# Redesigning a Two-Helix Face Against Ribonuclease VapC

The target is the bacterial ribonuclease VapC, the toxin half of a toxin–antitoxin pair. The binder covers a surface built mostly from helices, where oily patches sit among charged residues and exposed loop backbone. Every structure and binding outcome below is a computer prediction; none has been measured in a laboratory.

Target sequence: MRRAYVDSCVCIYWVEQEAPQSEAALRWLADNADAVLHVSPLVRLEVMVKPMRLHQIALIDAYELLLSRQTWLSINDAIFAHALDLRSQFGLKTPDALHLATAQHHGCNEIWTNDNRLKVAAGAMAVHVLATTDPSSP
Starting binder sequence: SKADRLKKLMHSFLKFFRSIVSAISSAASKSSHHGASASKKSIKLARLFLLFLILIAREIIRALLAAEDAEEEE

The two are predicted to dock like this:
Amino acid sequence: MRRAYVDSCVCIYWVEQEAPQSEAALRWLADNADAVLHVSPLVRLEVMVKPMRLHQIALIDAYELLLSRQTWLSINDAIFAHALDLRSQFGLKTPDALHLATAQHHGCNEIWTNDNRLKVAAGAMAVHVLATTDPSSP
Amino acid sequence: SKADRLKKLMHSFLKFFRSIVSAISSAASKSSHHGASASKKSIKLARLFLLFLILIAREIIRALLAAEDAEEEE
């Protein structure tokens, strides 16, 4: 079973739709229906700050609907300890280290992201959502 | 149960769809004065609608696959 952890930036591409990256992210979501998507309280924290501060009700509702349909993973002391190790090894910023540590702690086998540093640290787990338009396409 | 989750998803989608339709109608009314800005908002709303169609399709596909697996184990 594919258990995918979704980085906050991917959620933002799906909901806010500000750039061509959003179309690639939507196509990835549609093409990978067999993946069970996982999020965490850190994802909610990262996506909700701006819409709440700016009173963007439609975005708040869209994020709540999206996140409510996914599997939620808790963040605990062991995950923070693992994130410390990841920061030491790969130089990740704290949010990225927590995303990866959460995914690994809960047994996710994929992390969906467009962040190059996170992709490097995640290794074989990394799915770079925006790179699906490769030379193998006609 | 899985049927209950599908019903909740469909009800949430219907509420959200009504909200999008209302926002499109409001933007279209205002765009009679400022057409370019309204076109961008309409495109964003259409893409957001597409997102939730995709989420619904994913839920249905996964529910159907789970039902088939359960039938085969019987």

On the target, W14, V15, L26, L29, A58, A62, L65 and L66 supply the oily ground. E18, E23 and R69 add charge, and the loop around N32 to A35 offers backbone. The starting binder meets this surface mainly with helix 2. There L51, F52 and I54 cover oily residues, K44 pairs with E18, E59 pairs with R69, and R58 hydrogen-bonds to the backbone of L29, N32 and A35. Each design below changes the current lead, which is the best-ranked design so far.

Design 1 makes the replacement L48I in helix 2. It ranks higher than the start and becomes the current lead. The old leucine lies against the target's V15, while the new isoleucine rests on A58 and A62. Both side chains are oily and similar in size, so the gain probably reflects a better fit of shape. Elsewhere, the binder's R62 gains a hydrogen bond to the backbone of A33, and L51 loses L26.

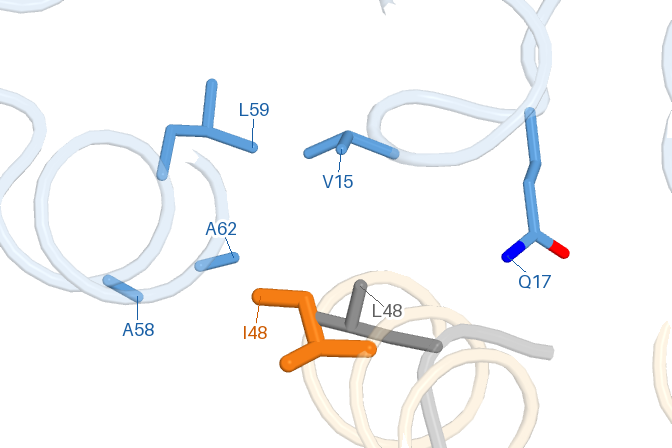
L48I, with the old side chain in gray, the new one in orange and target residues, including V15, A58 and A62, in blue. These views use one predicted model apiece and draw its polar contacts as dashes; only those that persist from model to model count as bonds in the text.

Design 2 carries A46V, also in helix 2. It ranks lower, and the lead stays. Neither alanine nor valine has a steady contact with the target, so position 46 itself explains little. The change shows up at a distance: M10 and L14 in helix 1 lose A30, L26 and R27, although K44 regains its salt bridge with E18.

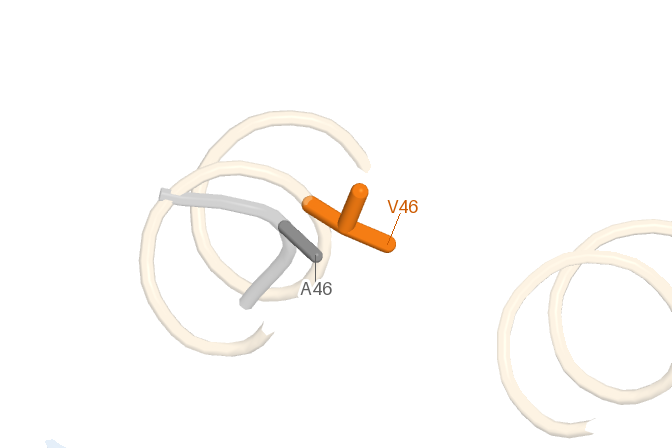
A46V, with no target residue close enough to be drawn.

Design 3 combines R47Y, L50Q, F52W and R62Y. It ranks far lower, so the lead is kept. In the lead, R47 holds Q17 through hydrogen bonds and packing, F52 covers L65, R62 bonds to the backbone of A33, and L50 only grazes Q17 and L26. The model finds no dependable placement for the new side chains. Two positive charges are lost, which may hurt, but the four replacements cannot be separated.

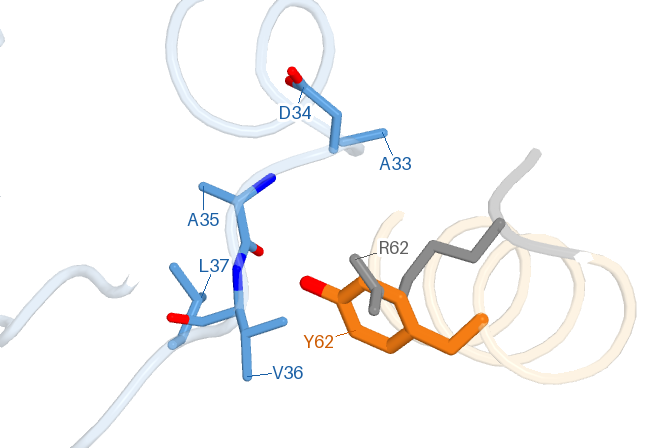
R62Y beside target residues A33 to L37.

Design 4 brings together L45M, R47F, L51F and R58Y. This too ranks far lower, and the lead does not change. Before the replacements, L51 covers W14 and V15, R58 bonds to the backbone of L29, N32 and A35, R47 holds Q17, and L45 has a slight contact with A58. Afterwards no pose is reliable enough to read. Losing the charge of both arginines is a plausible cost, though no single replacement can be blamed.

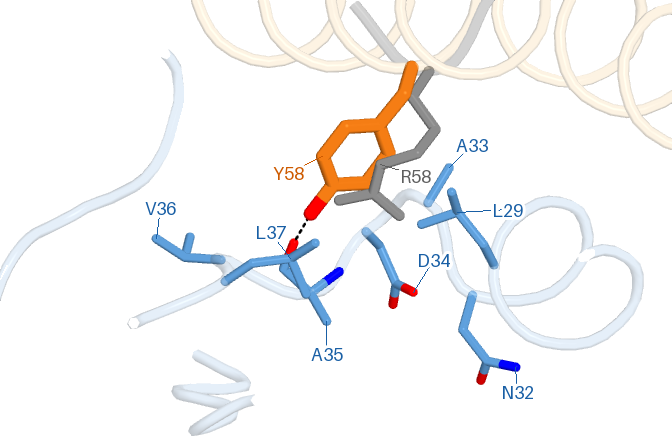
R58Y beside target residues L29, N32, A33, A35 and L37.

Design 5 tests R47K alone. It ranks level with the lead, which stays in place. Lysine keeps everything arginine did at Q17: the hydrogen bond from the binder's backbone, the one from its side chain, and the packing. The shared positive charge and similar length probably explain the tie. Some contacts made by L14 and R62 drop out elsewhere.

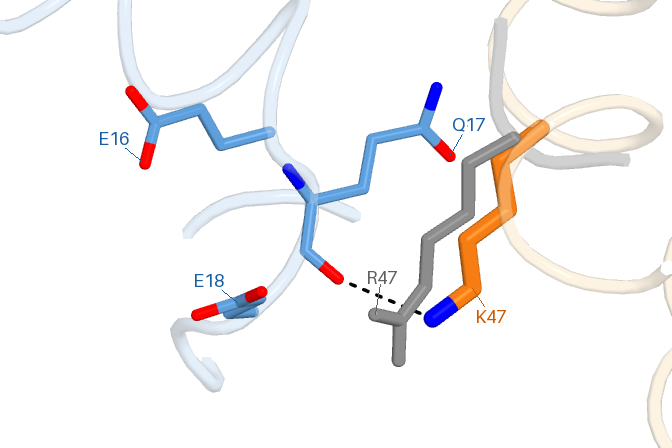
R47K beside target residues E16, Q17 and E18.

Design 6 swaps K7R in helix 1. Its rank is about the same, and the lead is retained. The lysine lightly touches D31; the arginine lightly touches D31 and A30. A positive charge near the acidic D31 is preserved either way, which fits the small effect. R62 loses its hydrogen bond to the backbone of A33.

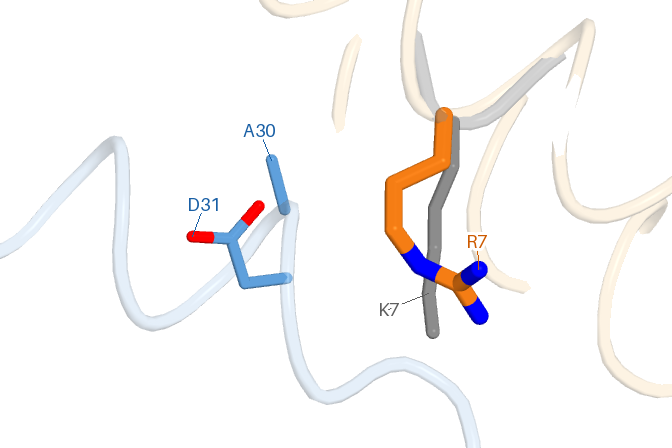
K7R beside target residues A30 and D31.

Design 7 places R58W in the middle of helix 2. It ranks far lower, leaving the lead as it was. The arginine bonds to the backbone of L29, N32 and A35 while lying against L29, A33 and L37. With tryptophan, the model gives no trustworthy pose. Tryptophan is bulky and uncharged, so it probably cannot stand in for arginine here.

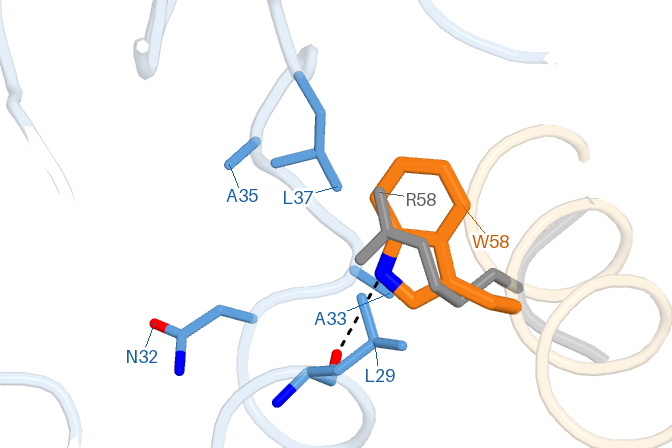
R58W beside target residues L29, N32, A33, A35 and L37.

Design 8 trims the same residue with R58A. It ranks lower, and the lead holds. Alanine keeps only the contact with A33, giving up the three backbone hydrogen bonds and the cover over L29 and L37. Its side chain is too short and nonpolar to replace them, a likely reason for the drop. The whole pose shifts, and helix 1 trades some contacts for others.

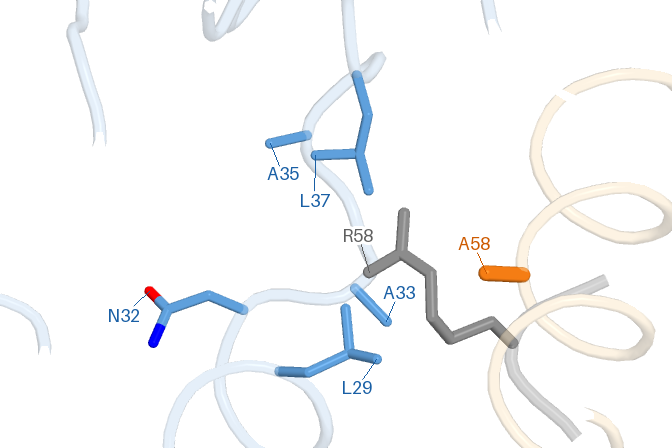
R58A beside target residues L29, N32, A33, A35 and L37.

Design 9 joins R18D, L50T, F52I and L65H. It ranks about the same, so the lead carries on. R18 lies against E23; D18 instead puts a second negative charge near it, which should be unfavorable. I52 still covers L65, as the phenylalanine did, while positions 50 and 65 lose only slight contacts. Any cost at 18 may be offset by the other replacements, but the mixture hides the balance.

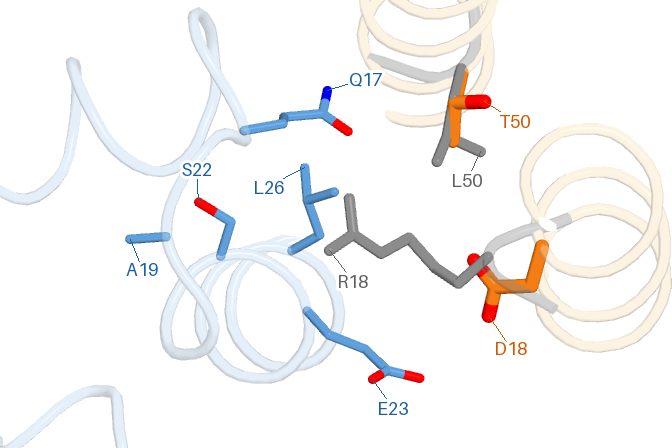
R18D and L50T, with target residues including Q17, E23 and L26.

Design 10 makes R18K, I56D, E59D and R62K together. It ranks higher and becomes the current lead. K18 now forms a salt bridge with E23, and D56, where isoleucine had no steady contact, forms one with R69. D59 keeps the R69 salt bridge that E59 had. K62 gives up the bond to the backbone of A33 for light touches. The added charge pairs plausibly help, but the credit belongs to the set.

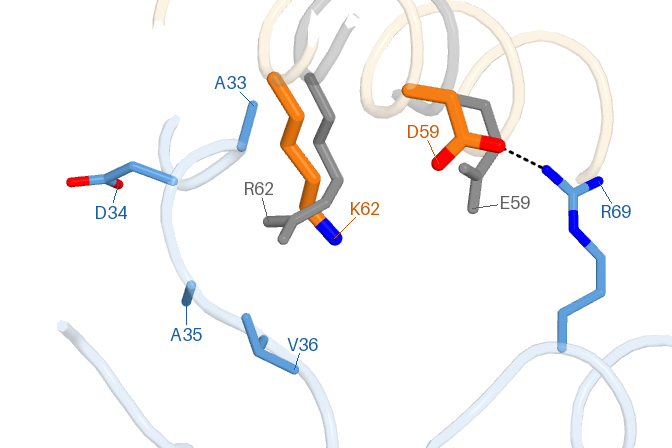
R62K and E59D, with target residues including A33, A35, V36 and R69.

Design 11 carries L14I in helix 1. It ranks higher and takes over as the current lead. Leucine lies against A30; isoleucine reaches L26 and R27 instead. As the two are equally oily, shape is the likelier difference. Around it, K7 gains D31, H11 gains R27, and the side chain of R47 bonds to the backbone of Q17, while M10 loses A30 and K44 loses E18.

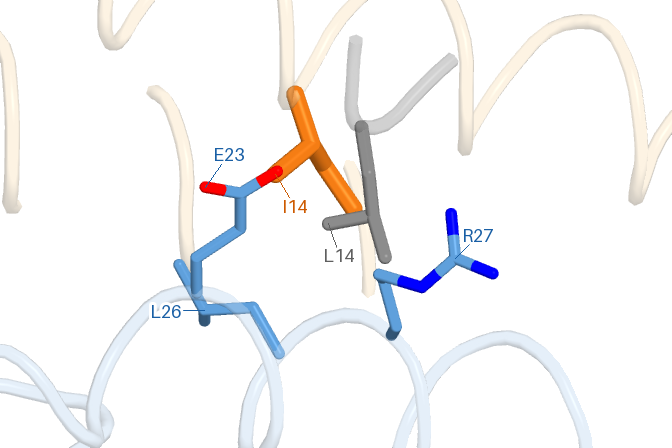
L14I beside target residues E23, L26 and R27, with the old binder laid onto the new pose.

Design 12 combines I14H, R47N, L51F and D59Q. It ranks far lower, and the lead remains. At stake are I14 on L26 and R27, R47 on Q17, L51 on W14 and V15, and the salt bridge from D59 to R69. None of the new side chains has a dependable placement. Charge is lost at both 47 and 59, a possible cause that this mixture cannot isolate.

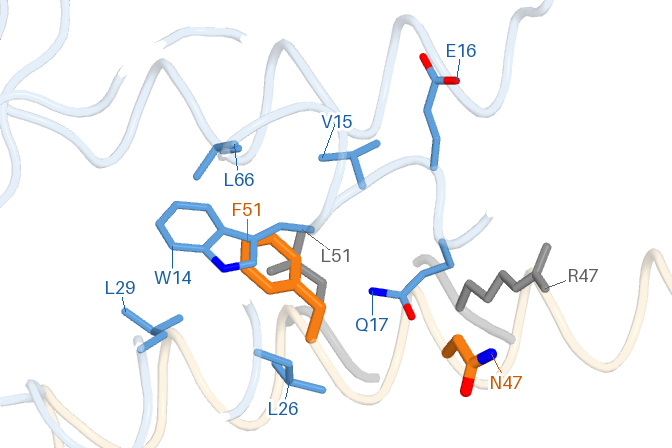
L51F and R47N, with target residues including W14, V15 and Q17.

Design 13 tries I48W. It ranks far lower, so the lead is unchanged. Locally the tryptophan gains: it touches V15, A58, L59 and A62, and its side chain bonds to the backbone of V15. Yet I14 loses L26 and R27, and K18 loses its salt bridge with E23. The larger side chain may be paid for by helix 1.

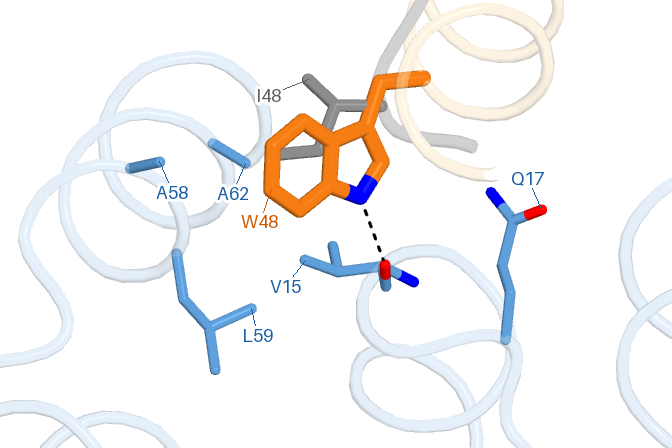
I48W beside target residues V15, Q17, A58, L59 and A62.

Design 14 replaces the charged K18 with isoleucine, K18I. It ranks far lower, and the lead stands. The salt bridge with E23 shrinks to a faint touch, as expected when an uncharged side chain faces an acid. S22 does pick up a hydrogen bond to E23, but K7, H11 and I14 lose contacts with D31, R27 and L26.

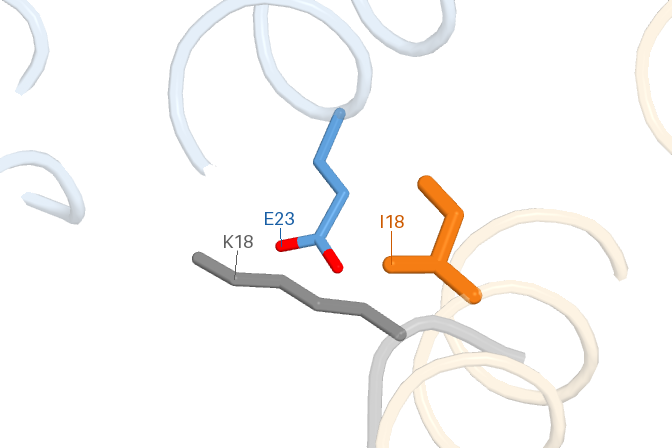
K18I beside target residue E23, with the old binder laid onto the new pose.

Design 15 returns to position 48 with I48Q. It ranks far lower; the lead is kept. Glutamine bonds to the backbone of V15 but leaves A58 and A62, where a polar side chain is probably a poor match. The pose shifts, K18 ends up near the like-charged R27, and K7 and H11 lose their contacts with D31 and R27.

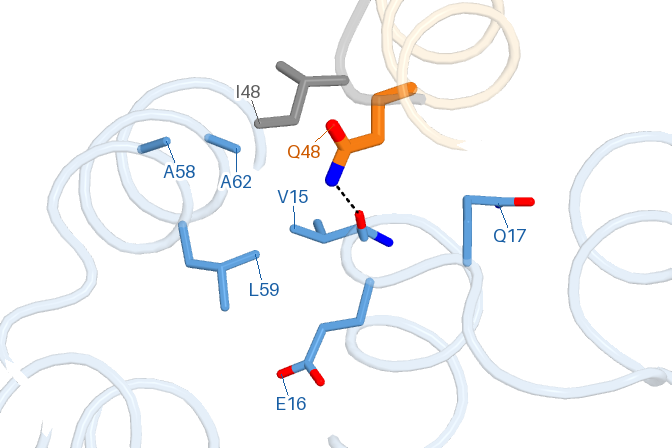
I48Q, with target residues including V15, A58 and A62.

Design 16 makes R58M. It ranks far lower than the lead, which stays. Methionine still covers L29, A33 and L37, but the hydrogen bonds to the backbone of L29, N32 and A35 are gone. Packing alone therefore seems insufficient here. The pose also shifts, and H11 loses R27 and its hydrogen bond to D31.

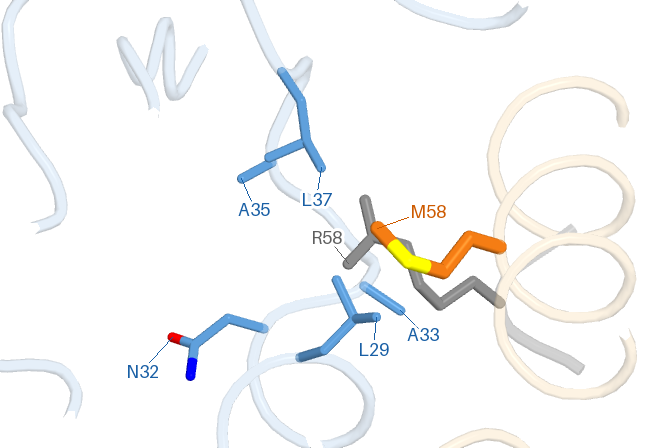
R58M beside target residues L29, N32, A33, A35 and L37.

The overall best is design 11, which is predicted to rank far higher than the start. It carries L14I, R18K, L48I, I56D, E59D and R62K.

Final binder sequence: SKADRLKKLMHSFIKFFKSIVSAISSAASKSSHHGASASKKSIKLARIFLLFLILDARDIIKALLAAEDAEEEE

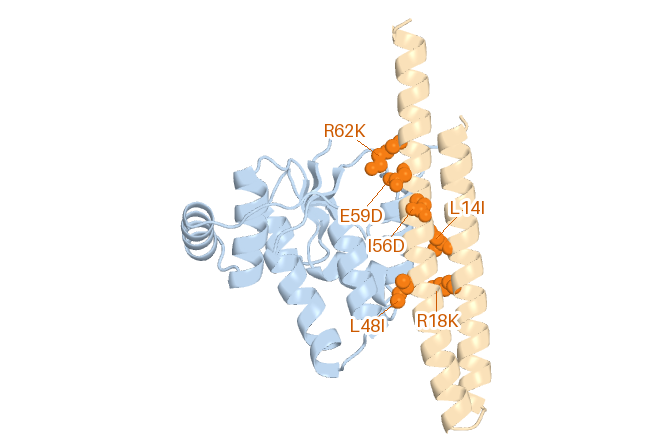
The whole final complex, with the target in pale blue, the binder in pale orange and the changed side chains as orange spheres.

What does this target want from a binder? The predictions most clearly favor arginine at 58, long enough to cover L29 and L37 and polar enough to bond to the loop backbone. Alanine, methionine and tryptophan each rank lower there. Position 48, over A58 and A62, favors a compact, oily isoleucine; leucine, tryptophan and glutamine all do worse.

In helix 1, isoleucine is favored over leucine at 14, near L26 and R27. Lysine suits 18, facing E23, and isoleucine does badly there; aspartate passed only within a mixed set. Acids at 56 and 59 face R69 sensibly, though their benefit was never isolated. At 47, beside Q17, and at 7, near D31, lysine and arginine rank alike.

Leucine at 51 is best left over W14 and V15, since phenylalanine appeared only in sets that fell far. Alanine at 46 is also worth keeping, even though the contacts do not show why. The main things to avoid are uncharged replacements at 18 and 58, and bulky or polar ones at 48. A new local contact is not enough if the rest of the interface slips.